We begin with a nanobody, or VHH, set against a CopG-family ribbon-helix-helix protein from Pseudomonadota. The structures here are computed, and every change in binding is a prediction rather than a measurement.

Here is the target, possibly one domain of the full protein: MHFVAVIDKEPGSAFGIRFPEAPGCFSAADSFEDILPNAVEALALYFEDGEEAEPRGLEAVREEVAQDVAAGAFLMLVPHVPERRRTVRVNLSLDKGLLDTLDEAARMRGMTRSAFVARAAAREIRDPAG

And here is our starting design: QVQLQESGGGLVQTGGSLRLSCKASGRTADIYLTAWSRQAPGKQREFVASINRDGTHKYYSGSVKGRFTVSRDNAKETVYLQMNDLKPEDSAVYYCAANLGPSFAVSRTGAGYWGRGTQVTVSS

Predicted starting complex, target first:
């Protein structure tokens, strides 16, 4: 799921990062490149403490913070993979060769298929560029 | 390590003002963000206000925006919360909290360091 971050900066200062959908969740960044990693970390901390928040959608949040945007703030969609305490059954169609390779990799690490897939997906969601 | 101590709480009439202080000691140069939260009896701790290290980003909960002002004096290692136009619903124990990294969540006890709190009571 994704939450909307409001990013602001004054000349000579760090970027400020806040989340209208998660009040009390904050971050900052000294450079533009650090905005997303720091925002992702802040959401992880917020939800790790057992806080509850639901995304309201980009358009609803944009309307809510229109004044900030008019004053120079910008918006960023920040991914968060919720920590689930319940599993659900899903069916996937995957390439046979990929599945065999995936299963071998999971076995080598002492993991189930499901555990390997969940960890890989969480990593890709947190760091899509790399 | 960092220690935080709140002061300035007390009894005040509705409409009155009070200024809370949060004095930091220890490795204070490493503090990145300082925040105020509050907890009334039987209620969850809630975010009030926050201020970053250089004072350029200040944030307020909707319930206090326009009435409360957060500020800092780095020479004294102190963050202030000026509370104006106080209402009975502002009565709570006020806590300051600090974190050594840029990312911070203050609605719960998961922040890096917390003070012991100072009581604010607003009479009708």
């Amino acid at each position: 799921m994704h939450f909307v971050a409001v990013i602001d900066k004054e000349p000579g200062s760090a970027f400020g990062i806040r989340f209208p959908e998660a009040p009390g969740c904050f971050s900052a960044a000294d450079s533009f490149e650090d905005i997303l990693p720091n925002a992702v970390e802040a959401l992880a901390l917020y939800f790790e403490d057992g806080e509850e928040a639901e995304p309201r959608g980009l358009e609803a949040v944009r309307e809510e913070v229109a004044q900030d945007v008019a004053a120079g703030a910008f918006l960023m969609l920040v991914p968060h993979v919720p920590e689930r305490r319940r599993t659900v059954r899903v069916n996937l169609s995957l390439d046979k060769g990929l599945l065999d390779t995936l299963d071998e990799a999971a076995r080598m690490r002492g993991m189930t298929r499901s555990a390997f897939v969940a960890r890989a997906a969480a990593r890709e969601i947190r760091d899509p560029a790399g | 390590q960092v220690q935080l101590q709140e002061s300035g709480g007390g009894l005040v009439q509705t409409g009155g003002s009070l200024r809370l202080s949060c004095k930091a000691s220890g490795r204070t140069a490493d503090i990145y963000l300082t925040a105020w939260s509050r907890q009334a009896p039987g209620k969850q701790r809630e975010f009030v206000a926050s201020i970053n290290r250089d004072g350029t980003h200040k944030y307020y909960s909707g319930s206090v925006k326009g009435r409360f002002t957060v500020s800092r004096d780095n020479a004294k290692e102190t963050v202030y919360l000026q509370m104006n136009d106080l209402k009975p619903e502002d009565s709570a124990v006020y806590y300051c909290a600090a974190n050594l990294g840029p990312s911070f969540a203050v609605s719960r006890t998961g922040a890096g360091y917390w003070g012991r709190g100072t009581q604010v009571t607003v009479s009708s």

We number sequentially along each chain, without an antibody numbering scheme. The nanobody's CDR3 runs along a target strand, its F104 and V106 pairing backbone to backbone with target F26 and G24. Next to them, binder S103 hydrogen-bonds to target S27, N38 and E41, and binder A105 rests on Y46 in a target helix.

From CDR2, H57 hydrogen-bonds to target D8 and the backbone of A14, while Y59 lies against target R18 and F26. Framework F47 also reaches target F26, and Y32 in CDR1 covers target A28. Each trial mutates the best design so far, which we call the reference.

## Trial 1: CDR1 and CDR3

L33F/F104I/A111P is predicted to be neutral. The new F33 reaches target S27 and A28, I104 keeps its backbone pairing while leaning on target F26, and P111 grazes target L45. But binder P102 trades its packing on target A28 for a backbone hydrogen bond to S27, and binder S103 stops packing on target E41. Gains and losses may cancel, and the reference stays.

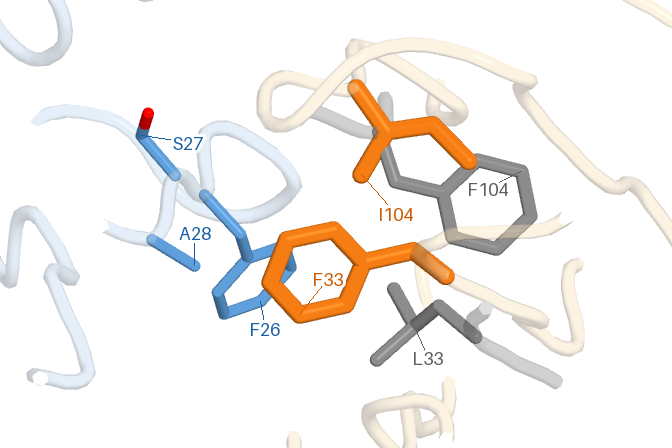
F104I and L33F beside target F26, S27 and A28, with old side chains gray, new ones orange and target residues blue. Dashes in these pictures mark polar contacts in a single prediction; the text goes by what most predictions agree on, which may be fewer bonds.

## Trial 2: CDR2 and CDR3

With H57R/P102R/V106A, predicted affinity falls. The variant cannot be placed confidently, so we have only the old contacts to go on. Arginine may be too long for the spot H57 fills at target D8, F15 and G16, and alanine offers target G24 less surface than valine. P102R also replaces a contact with target A28, so we cannot assign blame.

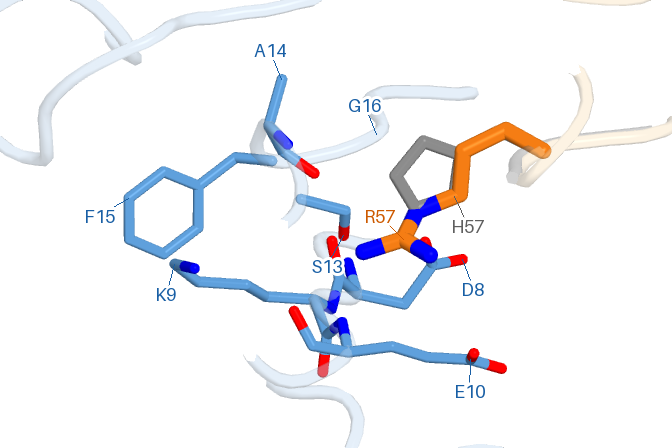
H57R near target D8, A14, F15 and G16, with the variant laid onto the reference pose.

## Trial 3: Along CDR3

The calculation favors S103N/V106L/S107T. N103 keeps the hydrogen bond to target S27 and the contact with A42, but lets go of N38 and E41. L106 preserves the pairing with target G24. Where S107 only brushed target E51, T107 packs against it and hydrogen-bonds to target D49.

Binder L33, S50 and F104 also settle onto target F26, suggesting a snugger fit around that ring. No single mutation can take the credit, and all three enter the new reference.

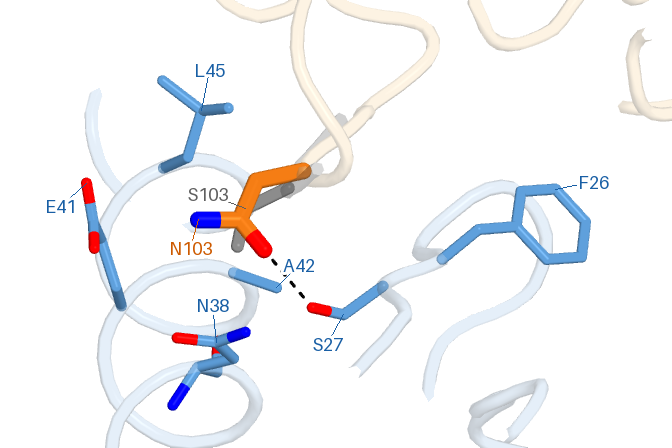
S103N among target S27, N38, E41 and A42.

## Trial 4: CDR1 and CDR2

L33N/D54E/Y59H ranks far worse, and yields no reliable pose. In the reference, L33 and Y59 both touch target F26, and Y59 also hydrogen-bonds to target D8. A polar asparagine and a shorter histidine plausibly serve that surface poorly. D54 only skims target S13, so its part is unclear.

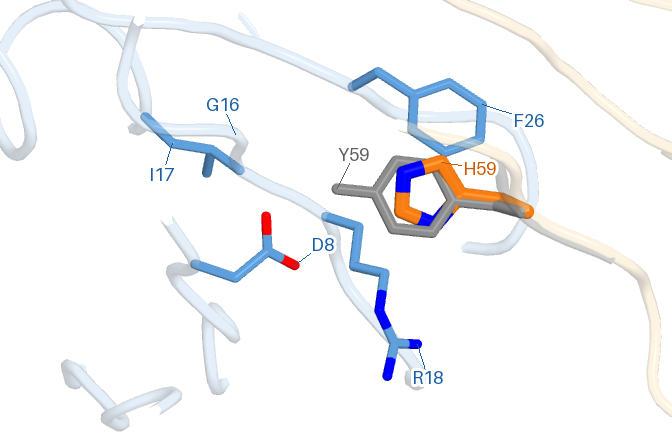
Y59H near target D8, R18 and F26, with the variant laid onto the reference pose.

## Trial 5: Positions 29, 56 and 57

Predicted affinity drops sharply with A29S/T56S/H57L. Position 29 has no steady contact before or after. T56 packed on target E10 and S13, whereas serine makes only glancing contacts. Leucine cannot reproduce the hydrogen bonds from H57 to target D8 and A14, and binder Y32 leaves target A28. The likely lesson is that this polar patch needs hydrogen-bonding partners.

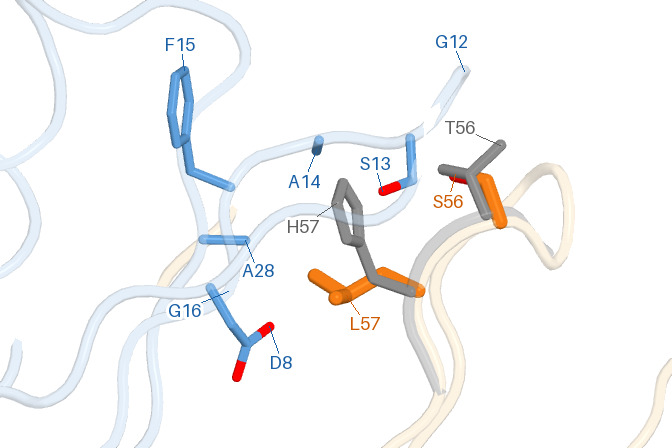
H57L and T56S near target D8, S13, A14 and G16, with the old binder laid onto the new pose.

## Trial 6: Positions 32, 105 and 106

Y32F/A105T/L106K is strongly disfavored, and no trustworthy pose emerges. Position 32, over target A28, loses its hydroxyl. Threonine adds a branch where A105 fits against target L45 and Y46, and lysine brings a charge where L106 covers target G24. Any of these could be responsible.

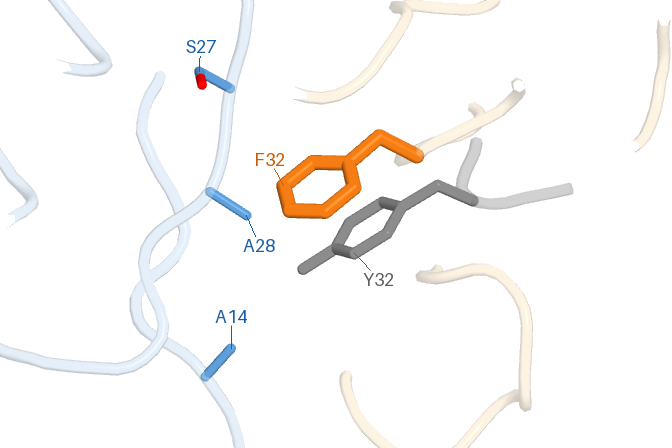
Y32F beside target A14, S27 and A28.

## Trial 7: Positions 33, 103 and 106

L33S/N103D/L106M is predicted to be highly deleterious. Without a confident pose, we can only infer why. Serine removes most of the side chain that met target F26, and aspartate, replacing the asparagine bonded to target S27, puts a negative charge near target E41. Methionine at target G24 looks milder, but is not tested separately.

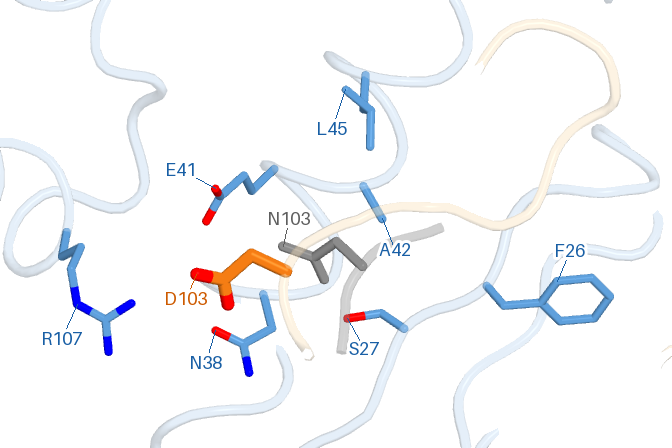
N103D near target S27, N38, E41 and A42, with the variant laid onto the reference pose.

## Trial 8: A CDR2 position

On its own, D54G makes predicted affinity fall steeply and leaves the pose uncertain. D54 hardly touches target S13, so the contacts do not explain this. Perhaps the aspartate helps hold CDR2 in shape, and glycine makes the loop too flexible.

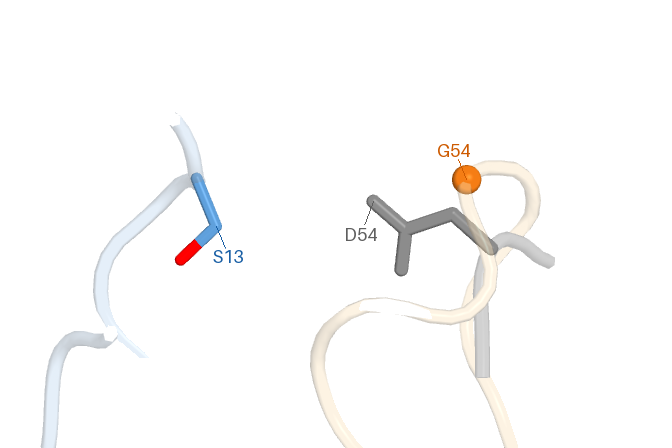
D54G next to target S13.

## Trial 9: Positions 32, 56 and 59

Y32P/T56K/Y59K ranks far below the reference, with no dependable placement. The tyrosine rings that covered target A28 and F26 are gone, and proline may distort CDR1. K56 replaces a compact contact with target E10 and S13, while K59 would bring a positive charge toward target R18.

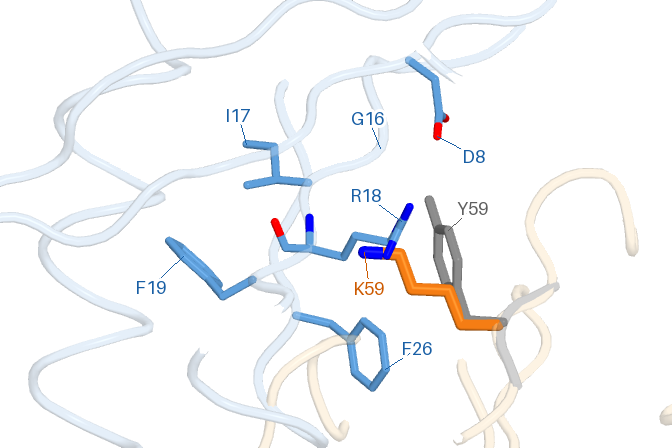
Y59K near target D8, R18 and F26, with the variant laid onto the reference pose.

## Trial 10: A CDR1 position

With L33W, predicted affinity rises substantially. Leucine touched target F26, and tryptophan spans both F26 and S27. Here the gain belongs to a single mutation, probably because the broad indole covers more of the strand. Phenylalanine came in a neutral combination earlier, so we should not assume any ring will do. W33 joins the reference.

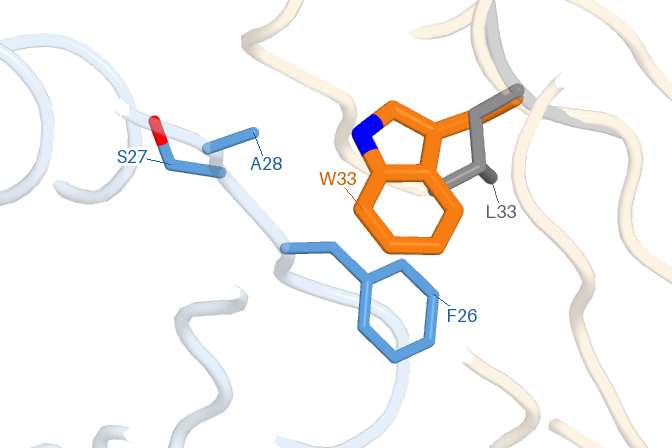
L33W against target F26, S27 and A28, with the old binder laid onto the new pose.

## Trial 11: A CDR3 position

T109S leaves predicted affinity essentially unchanged. Both residues hydrogen-bond to target D49 through backbone and side chain, and only threonine's packing on D49 disappears. Its methyl group seems dispensable. The reference keeps T109.

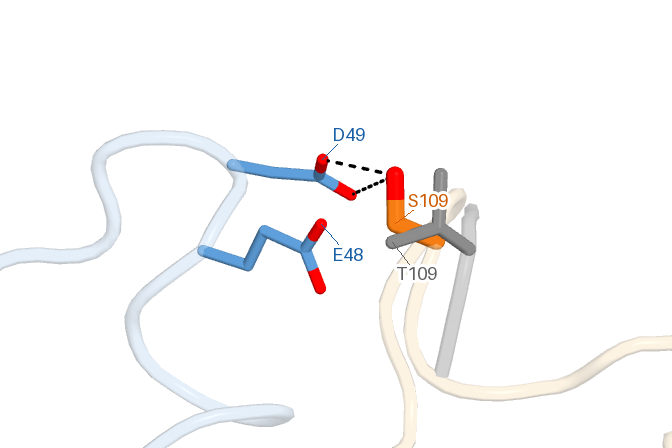
T109S beside target E48 and D49.

## Trial 12: Positions 27, 102 and 109

R27N/P102R/T109S is predicted to be beneficial. Binder position 27 makes no steady contact either way, and S109 holds target D49 as we just saw. R102 exchanges proline's packing on target A28 for a salt bridge to target D30, while binder R108 loses its salt bridge to D49.

Since T109S was neutral alone, the new charge pair is an appealing explanation, though R27N may contribute. P102R also appeared in the disfavored trial 2, with different companions and an earlier reference. All three mutations carry forward.

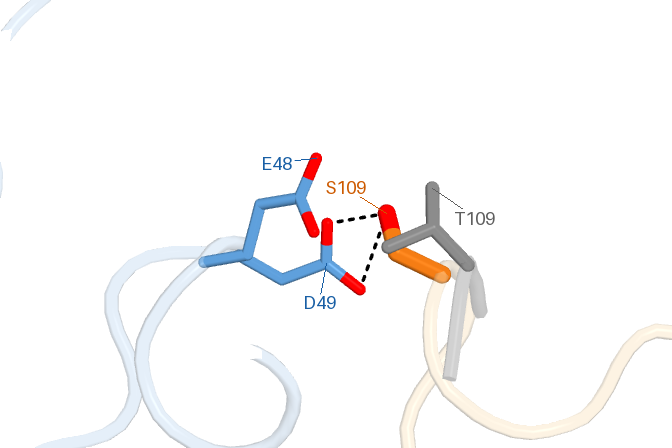
T109S with target E48 and D49.

## Trial 13: CDR1 and CDR3

The calculation strongly disfavors W33Y/N103R/L106I. Y33 still covers target F26 and S27, adding a hydrogen bond to the S27 backbone. R103 leaves target S27 and A42 for a hydrogen bond to N38 and a salt bridge to E41. I106 retains its backbone pairing but no longer packs on target G24.

Elsewhere, binder R102 and T107 gain hydrogen bonds, and Y59 stops packing on target D8. The contacts do not readily explain so large a fall, but they warn us that new polar bonds need not mean a better design.

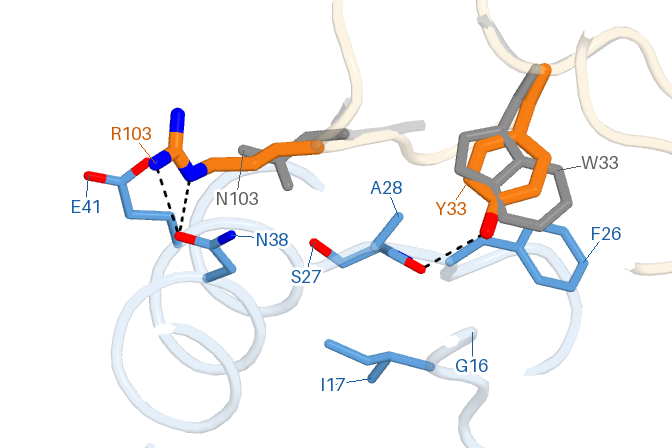
N103R and W33Y near target F26, S27, N38 and E41.

## Trial 14: CDR2 and CDR3

Y59M/R108A/S109G ranks much worse. Methionine still lies on target R18 and F26 but loses tyrosine's hydrogen bond and packing with D8. Binder positions 108 and 109 keep their backbone bonds to target D49, though glycine lacks serine's side-chain bond. Losing hydroxyls at both acidic sites is a plausible cause.

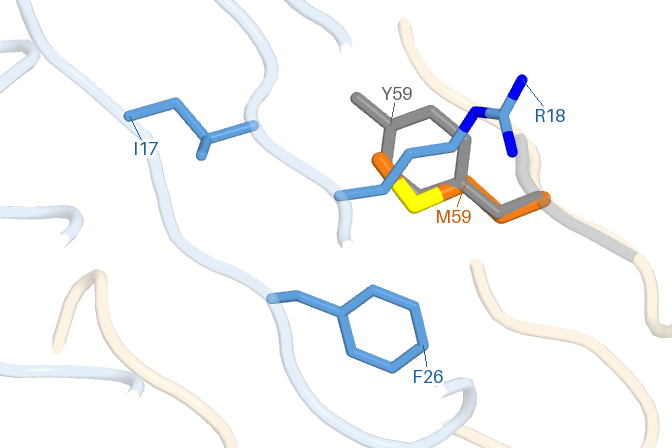
Y59M beside target I17, R18 and F26, with the old binder laid onto the new pose.

## Trial 15: All three CDRs

For Y32S/S50I/L106K, predicted affinity falls a long way, and the pose cannot be trusted. Serine removes the ring over target A28, isoleucine may crowd the place where S50 meets target F26, and lysine again puts a charge by target G24. We cannot separate these effects.

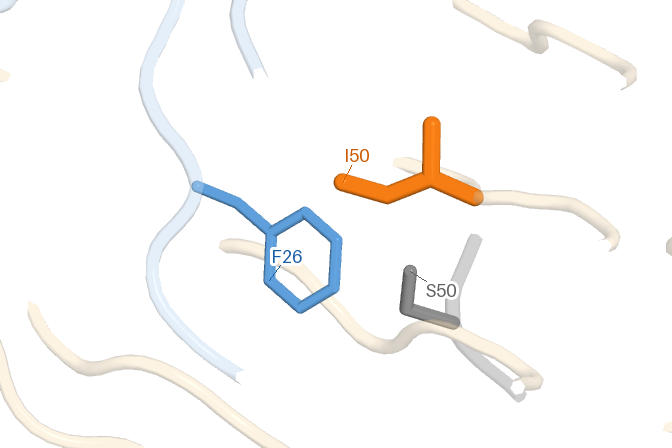
S50I next to target F26.

## Trial 16: Positions 32, 99 and 102

Y32F/N99K/R102G is predicted to be strongly deleterious. The binder shifts, and none of the mutated residues holds a steady contact. Position 32 loses target A28, position 99 its faint touch on target L45, and position 102 its salt bridge to target D30. Binder W33 also slips off target S27. The missing salt bridge may matter, but the earlier proline managed without one, so it is unlikely to be the whole story.

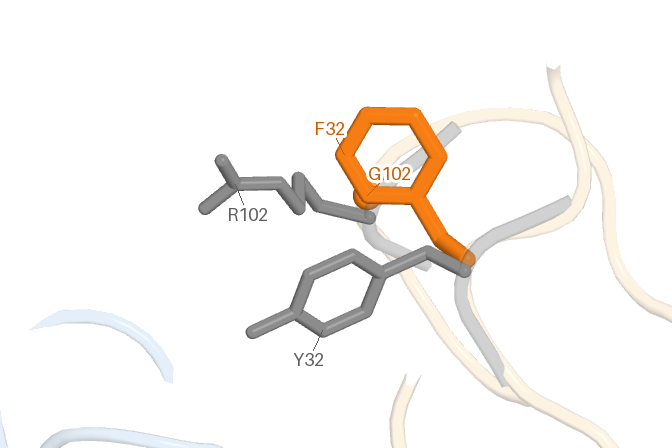
R102G and Y32F, with the old binder laid onto the new pose and no target residue close enough to draw.

## Trial 17: A CDR2 position

S50Y alone ranks far worse. Tyrosine touches target F26 as serine did, but binder F47 loses that ring and H57 loses its bond to the target G16 backbone. Binder Y59 switches its hydrogen bond from target D8 to R18, and new backbone bonds from R102 to target S27 and A28 evidently do not compensate. As with isoleucine, we can infer that extra bulk here crowds the neighbors.

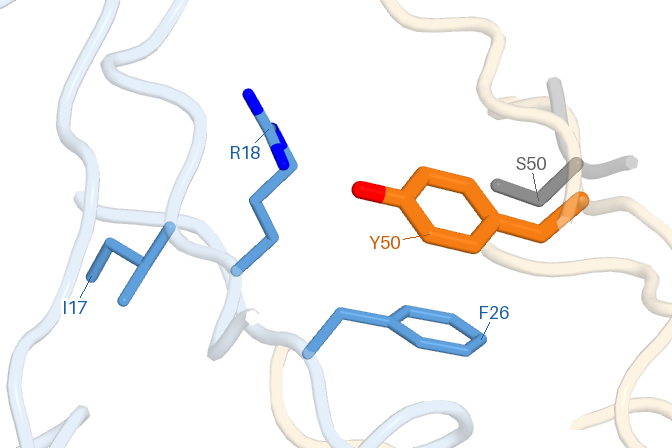
S50Y beside target I17, R18 and F26.

## The design and its target

Our best design comes from trial 12 and carries R27N/L33W/P102R/S103N/V106L/S107T/T109S. It ranks far better than the start, and its interface is predicted with confidence.

Its sequence is: QVQLQESGGGLVQTGGSLRLSCKASGNTADIYWTAWSRQAPGKQREFVASINRDGTHKYYSGSVKGRFTVSRDNAKETVYLQMNDLKPEDSAVYYCAANLGRNFALTRSGAGYWGRGTQVTVSS

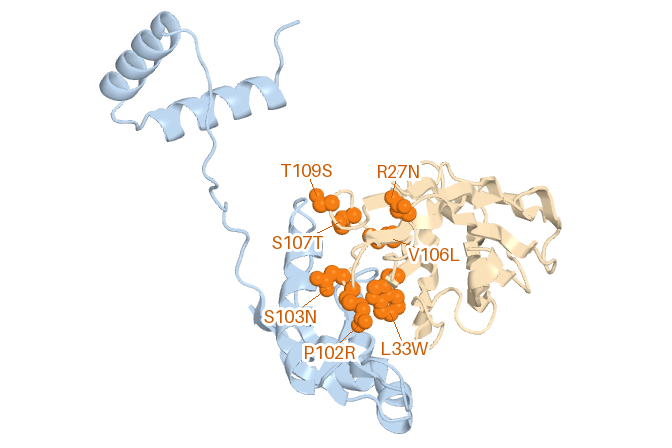
The final complex, with the target pale blue, the binder pale orange and side chains that differ from the start as orange spheres.

So what does this target want? The predictions favor a binder built around target F26, with CDR3 positions 104 and 106 pairing along the backbone and F47, S50, W33, Y59 and F104 gathered at the ring. The firmest side-chain lessons come from single mutations: tryptophan over leucine at binder 33, small serine over tyrosine at 50, and aspartate over glycine at 54.

Mostly from combined mutations, the predictions also favor binder Y32 over target A28, neutral N103 at target S27, small A105 against the helix and L106 over target G24. The acidic rim suits polar partners: H57 and Y59 near target D8, R102 at target D30, and serine or threonine at binder 109 for target D49.

The calculations argue against bulk at binder 50 and, less directly, against small polar residues at 33, charges at 103 or 106, and stripping hydrogen-bonding groups from 57 and 59.